# Mutating a nanobody against a SPOUT methyltransferase

The target was a SPOUT methyltransferase from Peptostreptococcaceae.

Target sequence: MNITIYQKRINNELFKPLKTEYINRIKKYCNINIQNEIFSIQNKQYFIRISKKANTISSTDFADKISSILTSGYSNIVFLTGDIISSHDDFEISVTKLKTSYEMEIIMLLEQIYRAFKINNNEVYHK

Starting nanobody, numbered sequentially along its chain: QVQLVESGGGSVQAGGSLRLSCAASGRTSSIYFTAWFRQAPGKERENVAVINWSGSSTYYAESVKGRFTISRDNAKNTVYLQMNSLKPEDTAVYYCAAALSRVISPNEPKYFDYWGQGTQVTVSS

Folding the sequences together gives this model.
């Protein structure tokens, strides 16, 4: 299972230690990377757009969504943030309707991904 | 290989309209995005609008939202940019670009694999 987050380039990262912490937590469950360079896409991928215009969902519904993608035979989930676009989005969510810095949105996304794995494994963090 | 040919440029008074066309030929089935960029003298090339291969999704720069419309005719392998309510600030060379990647950043020209030669748009006050 691979998770890729495409983010725009950030020149002066304020939250890099926190981002690294969440990435290290998520690595216990799957391969995860954050990148600002676009590579050729070859395997079956599930594209999730992060945008303020989309509906929010609960942490439990997000966990259920990740589980359903896995059981549907996808090997890759790709989160699209900032100005990164795909030819086709499979799903679209908003992390929050509140205006936040872009870096804070990435941290919130990472926390929700980690929380989703904790929920799906019946672990203490949320349940 | 893909070839892109722009047409429809010209001179117009402020408040006027122009329609640009970008005809694609060659291996057009491999195109996932077609975009219009523009470059004014002394400025960086900037994205104006993007459309995906099906026409189902579009992107517009803030400076042109509500005035410009990107559309496509797949039977003709042609993408259009309808430019209304033109301003002198819209004066630039307009370029058609195509991306073969299923994921792009619209503001970064390096993700577009093929480019037309450009067509001049001049808006006089």
């Amino acid at each position: 299972m691979n998770i890729t987050i495409y983010q725009k380039r950030i020149n002066n990262e304020l939250f890099k230690p926190l981002k690294t912490e969440y990435i290290n937590r998520i690595k216990k469950y799957c391969n995860i990377n954050i990148q600002n360079e676009i590579f050729s896409i070859q395997n079956k991928q599930y594209f999730i757009r992060i945008s303020k215009k989309a509906n929010t969902i609960s942490s439990t519904d997000f966990a259920d969504k990740i589980s359903s993608i896995l059981t549907s035979g996808y090997s890759n989930i790709v989160f699209l943030t900032g100005d990164i676009i795909s030819s086709h989005d499979d799903f679209e969510i908003s992390v929050t309707k509140l205006k936040t810095s872009y870096e804070m949105e990435i941290i919130m996304l990472l926390e929700q991904i980690y929380r989703a794995f904790k929920i799906n494994n019946n672990e203490v963090y949320h349940k | 290989q893909v070839q892109l040919v722009e047409s429809g440029g010209g001179s117009v008074q402020a408040g006027g309209s122009l329609r640009l066309s970008c005809a694609a030929s060659g291996r057009t089935s491999s195109i996932y995005f077609t975009a219009w960029f523009r470059q004014a003298p002394g400025k960086e090339r900037e994205n104006v609008a993007v459309i995906n291969w099906s026409g189902s999704s579009t992107y517009y720069a803030e400076s042109v939202k509500g005035r410009f419309t990107i559309s496509r005719d797949n039977a003709k392998n042609t993408v259009y940019l309808q430019m209304n309510s033109l301003k002198p600030e819209d004066t630039a060379v307009y370029y058609c670009a195509a991306a073969l990647s299923r994921v792009i950043s619209p503001n970064e020209p390096k993700y577009f694999d093929y480019w037309g030669q450009g067509t001049q748009v001049t808006v006089s006050s």

All structures and effects on binding described here were predicted by computer, not measured in a laboratory.

Trial 1. With Phe33Thr in CDR1 and Lys110His in CDR3, computed binding went down. The nanobody's Phe33 had rested against target Ile85, Ser86 and Ser87, whereas the smaller threonine only grazed Ile85. Histidine, usually uncharged, lost the lysine's salt bridge to target Glu37. Either loss could have outweighed the contacts gained nearby, and the starting design remained the parent sequence.

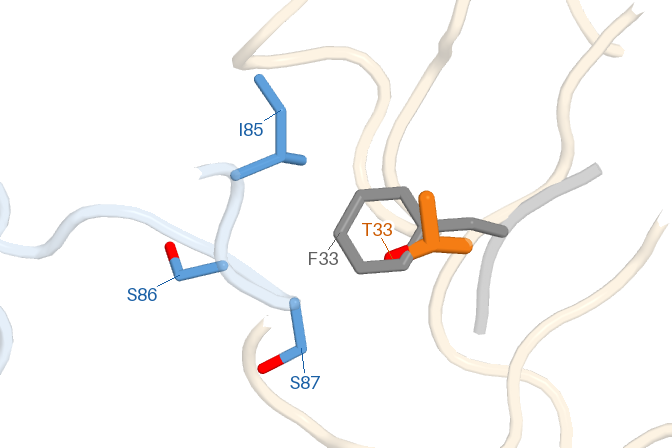
Phe33Thr beside target Ile85, Ser86 and Ser87, with the old side chain gray, the new one orange and target residues blue. The close-ups each come from a single predicted structure, whose polar contacts are dashed; the discussion ignores those that don't recur across predictions.

Trial 2. Asn52Leu in CDR2 and Arg102Lys in CDR3 improved predicted binding. Position 52 traded a hydrogen bond to the backbone of target Ser87 for nonpolar contact with that residue. Lys102 kept the arginine's backbone-to-backbone hydrogen bond with Ser87, which needs no particular side chain. Neither mutation could be credited alone, and both entered the parent sequence.

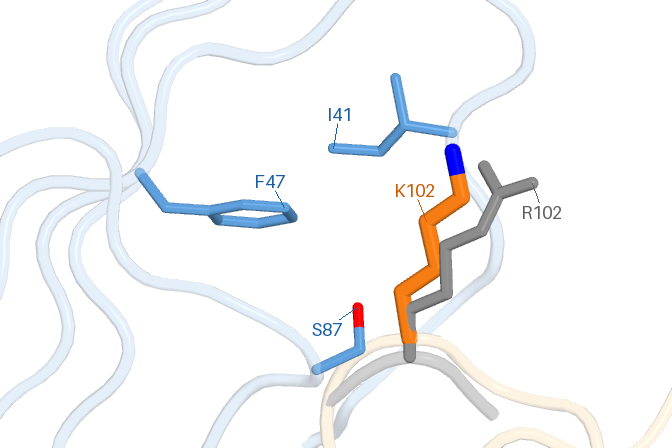
Arg102Lys near target Ile41, Phe47 and Ser87.

Trial 3. The combination of Tyr32Ser in CDR1 with Pro106Asp and Asn107Thr in CDR3 greatly underperformed the parent sequence in silico. Tyr32 had leaned on target Ser87, and Asn107 had hydrogen-bonded to target Asp83. The variant had no reliable placement, so its contacts were unknown, but an aspartate introduced near Asp83 may have been repelled.

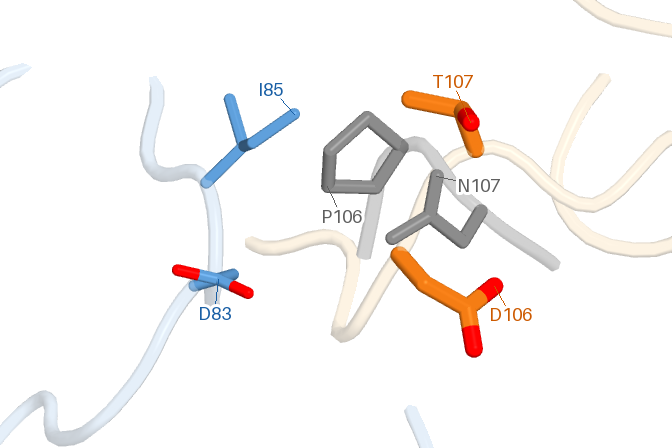
Pro106Asp and Asn107Thr near target Asp83 and Ile85.

Trial 4. Phe33Tyr, Val50Ala in CDR2 and Ile104Lys in CDR3 sharply reduced predicted binding and left the binding geometry uncertain. All three original residues had touched target Ile85, Val50 only lightly. Adding a hydroxyl and a charge around this hydrophobic side chain, while trimming the valine, plausibly spoiled its nonpolar surroundings.

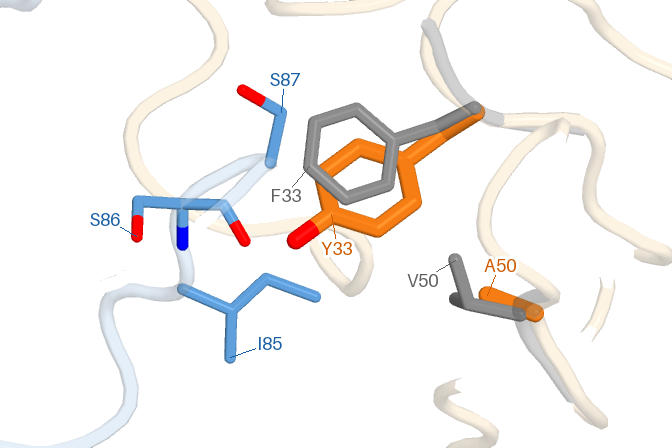
Phe33Tyr and Val50Ala near target Ile85, Ser86 and Ser87, with the variant laid onto the parent sequence's pose.

Trial 5. Val103Leu, alone in CDR3, raised computed binding. Valine had sat in a hydrophobic patch formed by target Tyr6, Ile38, Phe47 and Leu80. Leucine kept those contacts and also reached target Ser86, although the nanobody's Ile104 eased away from target Ile85. The extra carbon and different branching probably filled the patch better, and Leu103 joined the parent sequence.

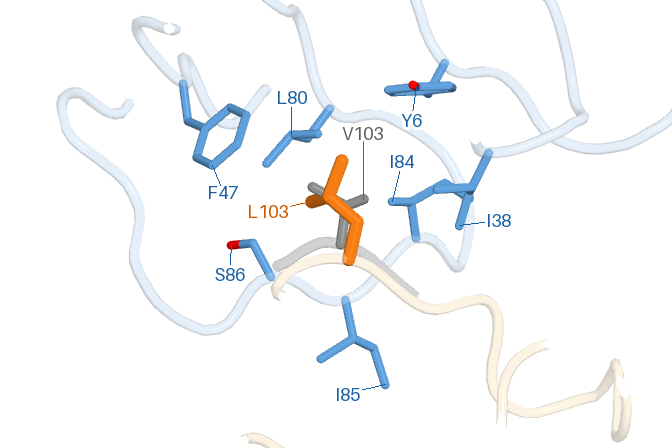
Val103Leu among target Tyr6, Ile38, Phe47, Leu80 and Ser86.

Trial 6. After Pro106Asn and Tyr111Glu, both in CDR3, computed binding went down steeply. Proline had lain against target Asp83 and Ile85, but asparagine merely brushed target Arg9 and Asn36. Tyr111 had covered target Ile38 and hydrogen-bonded to its backbone and to target Glu37, while glutamate kept only a faint contact with Ile38. The nanobody's Ser105 also lost its hydrogen bond to Asp83. The loop seemed to have given up its footholds without finding adequate replacements.

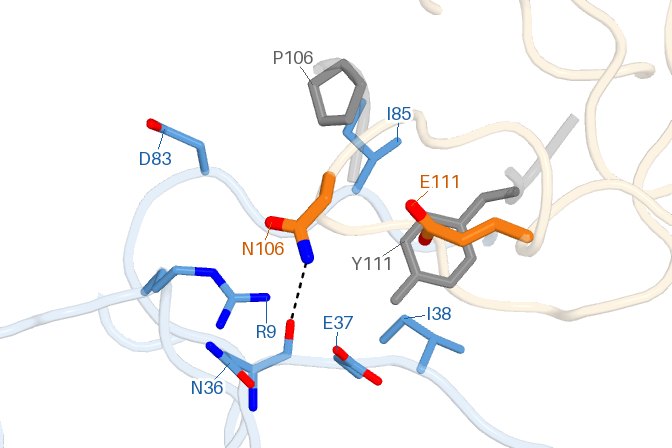
Tyr111Glu and Pro106Asn with target Arg9, Asn36, Glu37, Ile38, Asp83 and Ile85.

Trial 7. Leu103Ile, Ser105Ile and Tyr111Glu left predicted binding greatly reduced, with no dependable model of the complex. Isoleucine branches closer to the backbone than leucine and may have fitted the hydrophobic patch differently. The side chains that had hydrogen-bonded to target Asp83 and Glu37 were also gone, so no single cause could be identified.

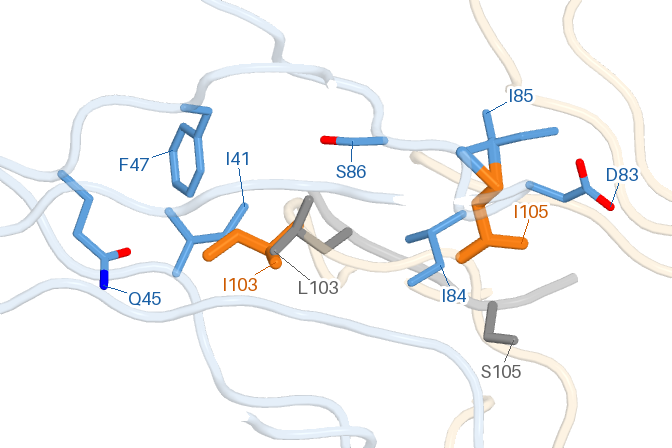
Leu103Ile and Ser105Ile near target Ile41, Phe47, Asp83, Ile84, Ile85 and Ser86.

Trial 8. A variant carrying Tyr32Phe, Ile104Lys and Asn107Lys underperformed badly in silico and could not be placed with confidence. Phenylalanine preserved the ring that had met target Ser87, but lysine replaced the asparagine bonded to target Asp83. As in trial 4, lysine at 104 put a charge where target Ile85 had been, though it was never tested alone.

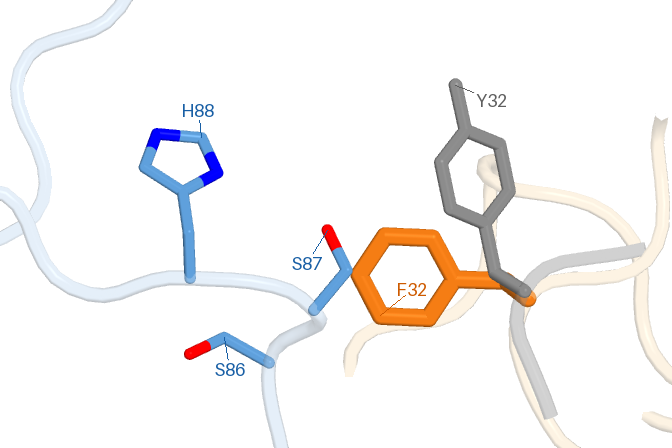
Tyr32Phe near target Ser86, Ser87 and His88, with the variant laid onto the parent sequence's pose.

Trial 9. Leu103Ser with Tyr111Phe sent computed binding far down, and no convincing arrangement emerged. Serine was probably too small and polar to cover the patch around target Tyr6 and Phe47. Phenylalanine also lacked the hydroxyl that lets a tyrosine side chain hydrogen-bond to partners such as target Glu37.

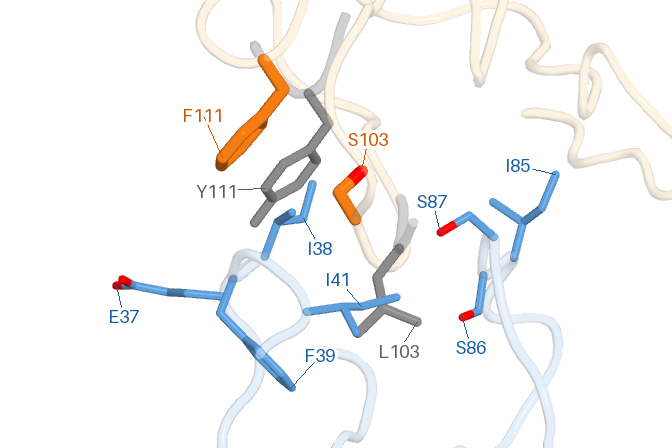
Leu103Ser and Tyr111Phe near target Glu37, Ile38, Ile41, Ile85 and Ser86.

Trial 10. For Lys102Gly, Ile104Trp and Tyr111Trp, predicted binding was much reduced and the complex was poorly defined. Positions 102 and 104 had made backbone hydrogen bonds to target Ser87 and Ile85, respectively. Glycine may have loosened this strand-like pairing, and the bulky tryptophans may have crowded target Ile85 and Ile38.

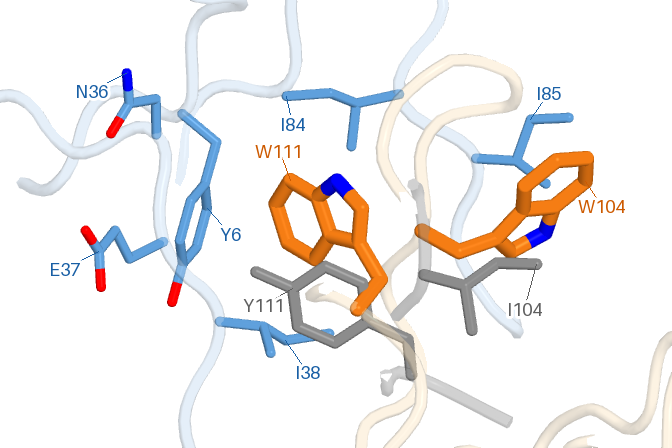
Ile104Trp and Tyr111Trp near target Tyr6, Glu37, Ile38, Ile84 and Ile85.

Trial 11. Lys102Phe and Leu103Trp underperformed the parent sequence by a wide margin in silico, yielding no trustworthy contacts. Tryptophan offered plenty of nonpolar surface, but its rigid rings may have exceeded the space that leucine had filled. The adjacent phenylalanine could also have disturbed the backbone pairing with target Ser87.

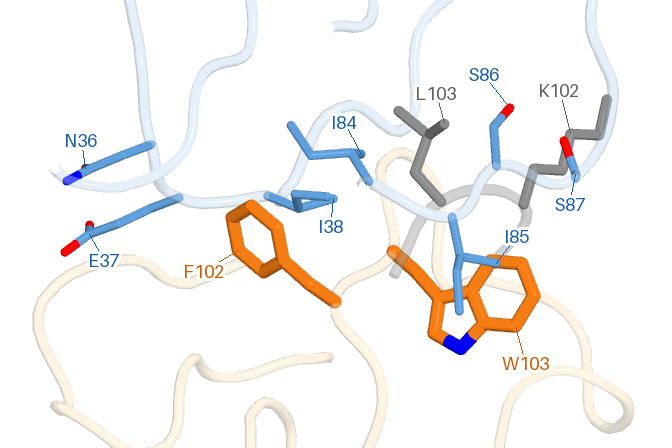
Leu103Trp and Lys102Phe near target Ile38, Ile84, Ile85, Ser86 and Ser87.

Trial 12. With Phe33Leu, Tyr59Gly in CDR2 and Leu103Asp, computed binding dropped heavily and the nanobody found no settled position. The rings of Phe33 and Tyr59 had both lain against target Ile85. Removing them probably exposed that residue, while aspartate at 103 would have had to bury a charge among hydrophobic side chains, which is usually costly.

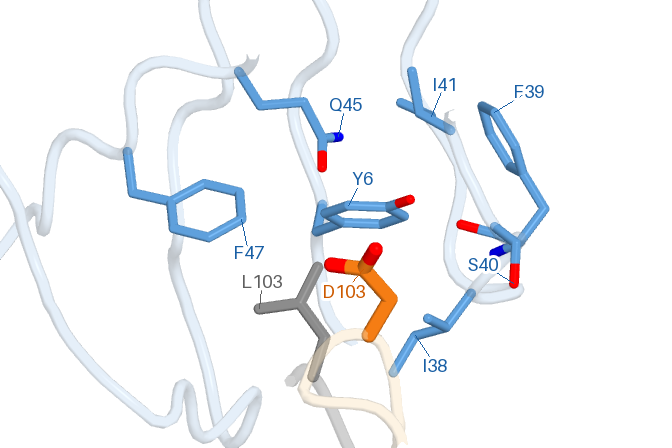
Leu103Asp near target Tyr6, Ile38, Ile41 and Phe47, with the variant laid onto the parent sequence's pose.

Trial 13. Lys102Thr and Leu103Ser greatly reduced predicted binding, again without a credible placement. Threonine could in principle have kept the backbone bond to target Ser87. The recurrence of Ser103 from trial 9 cast more suspicion on the loss of leucine's hydrophobic contacts, without proving it responsible.

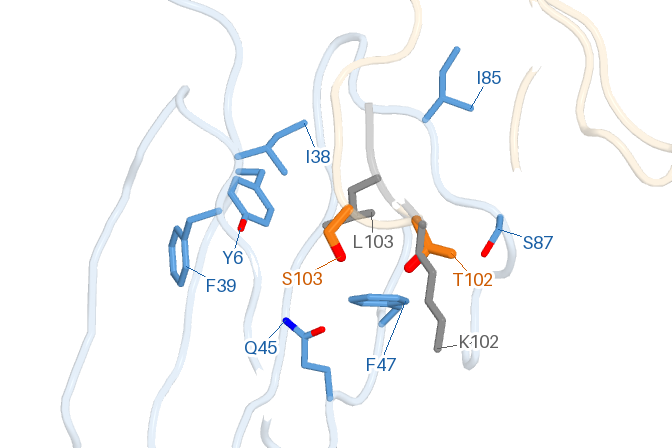
Leu103Ser and Lys102Thr near target Tyr6, Ile38, Phe47 and Ser87, with the variant laid onto the parent sequence's pose.

Trial 14. The pair Leu52Pro and Leu103Phe strongly underperformed in silico. Proline made no lasting contact where leucine had touched target Ser87. Phe103 still met target Ile38, Phe47 and Ser86 but missed Tyr6 and Leu80, suggesting that a flat ring seated less fully than leucine. The nanobody's Tyr111 also lost its hydrogen bond to target Glu37.

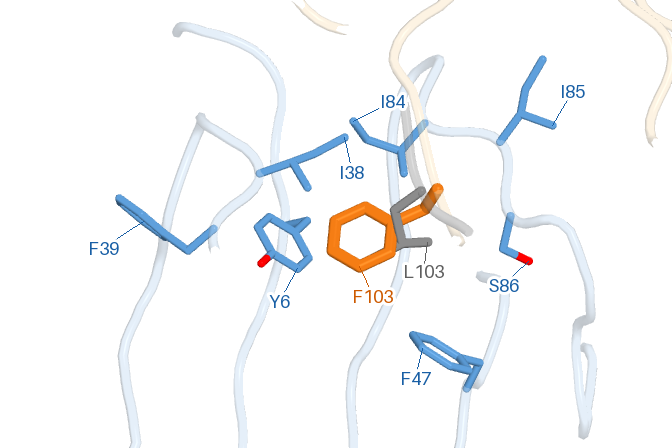
Leu103Phe among target Tyr6, Ile38, Phe47 and Ser86.

Trial 15. Leu52Ala, Tyr59Met and Lys110Ser took computed binding far down and left the pose in doubt. Alanine offered less surface to target Ser87, methionine replaced a ring against target Ile85, and serine could not form a salt bridge with target Glu37. These losses may have added up, even with Leu103 intact.

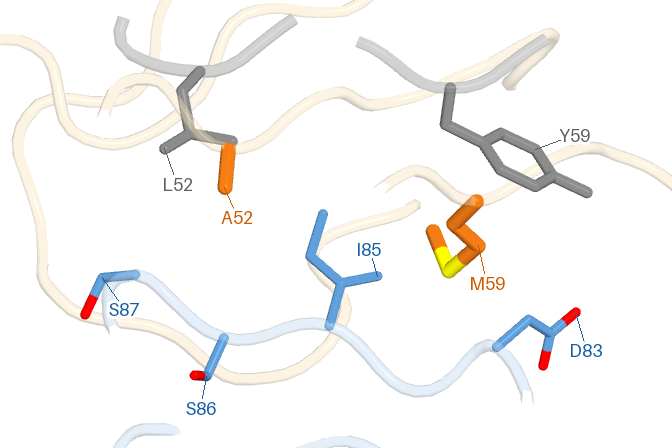
Leu52Ala and Tyr59Met near target Asp83, Ile85, Ser86 and Ser87.

Trial 16. Tyr111Glu by itself reduced predicted binding. Glutamate kept the contact with target Ile38 and the hydrogen bond to its backbone, but lost the bond to target Glu37, a like-charged neighbor. The nanobody's Ser105 let go of target Asp83, and its Lys110 sat near the similarly positive target Arg9. Tyrosine apparently suited this loop arrangement better and stayed in the parent sequence.

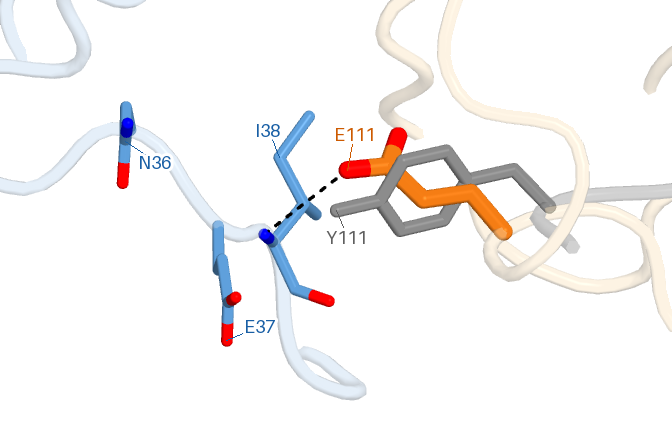
Tyr111Glu beside target Asn36, Glu37 and Ile38.

Trial 17. Ser105Ile, Pro106Asn and Tyr111Glu together outperformed the parent sequence in silico. Ser105 had bonded to target Asp83, whereas Ile105 nestled against target Tyr6, Asn36, Glu37, Ile38 and Ile84 and made a backbone hydrogen bond to target Lys8. Asn106 left Asp83 and Ile85 to hydrogen-bond with the backbones of target Arg9 and Asn36. The nanobody's Glu108 gained a salt bridge to Arg9, while Glu111 had no steady contact. Only Ser105Ile separated this variant from that of trial 6, so it made the difference in this background, probably by anchoring a rearranged loop. It had not sufficed in trial 7, alongside Ile103 and Pro106. All three mutations were kept.

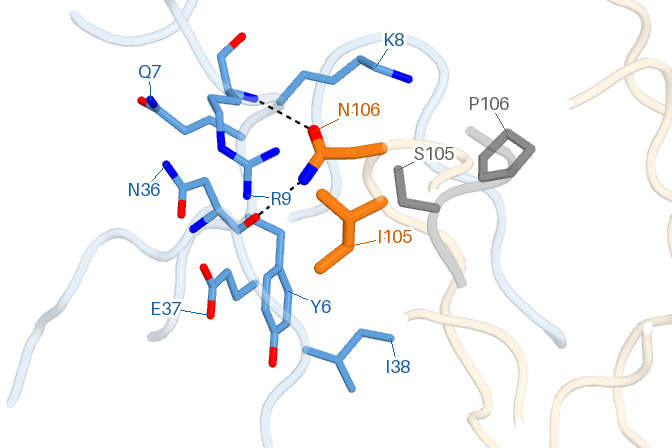
Ser105Ile and Pro106Asn among target Tyr6, Lys8, Arg9, Asn36, Glu37 and Ile38.

The best design was that of trial 17, carrying Asn52Leu, Arg102Lys, Val103Leu, Ser105Ile, Pro106Asn and Tyr111Glu. Its interface was modelled with confidence, and its predicted binding far exceeded that of the starting nanobody.

Final sequence: QVQLVESGGGSVQAGGSLRLSCAASGRTSSIYFTAWFRQAPGKERENVAVILWSGSSTYYAESVKGRFTISRDNAKNTVYLQMNSLKPEDTAVYYCAAALSKLIINNEPKEFDYWGQGTQVTVSS

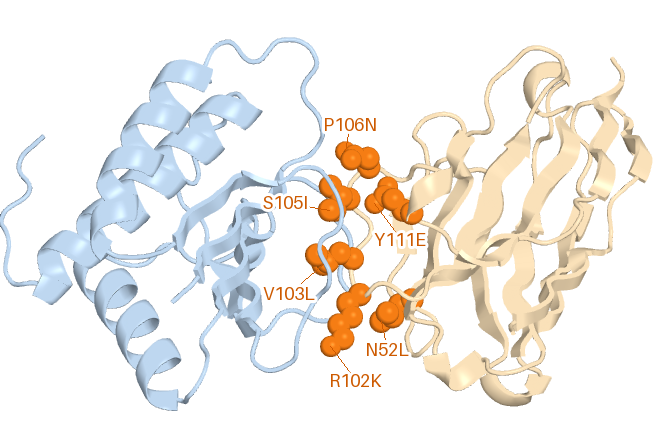
The whole final complex, with the target pale blue, the nanobody pale orange and side chains that differ from the start shown as orange spheres.

Overall, the predictions favored aliphatic CDR3 side chains on the target's hydrophobic surface: leucine at 103 against target Tyr6, Phe47 and Leu80, and isoleucine at 105, accompanied by Asn106, against target Tyr6, Ile38 and Ile84. Beside these, nanobody positions 102 and 104 paired backbone to backbone with target Ser87 and Ile85. Aromatic or aliphatic residues at nanobody positions 32, 33, 50, 52, 59 and 104 covered that same target stretch. At the polar edge, the favored design set Asn106 and Glu108 against target Arg9, Asn107 against target Lys8, and Lys110 against target Glu37.

The predictions disfavored variants with small polar, charged or aromatic residues at 103, lysine or tryptophan at 104, or smaller side chains around target Ile85 and Ser87, although all of these came with other mutations. They also favored keeping tyrosine over glutamate at 111, unless Ile105 and Asn106 together gave the loop another way to hold the target.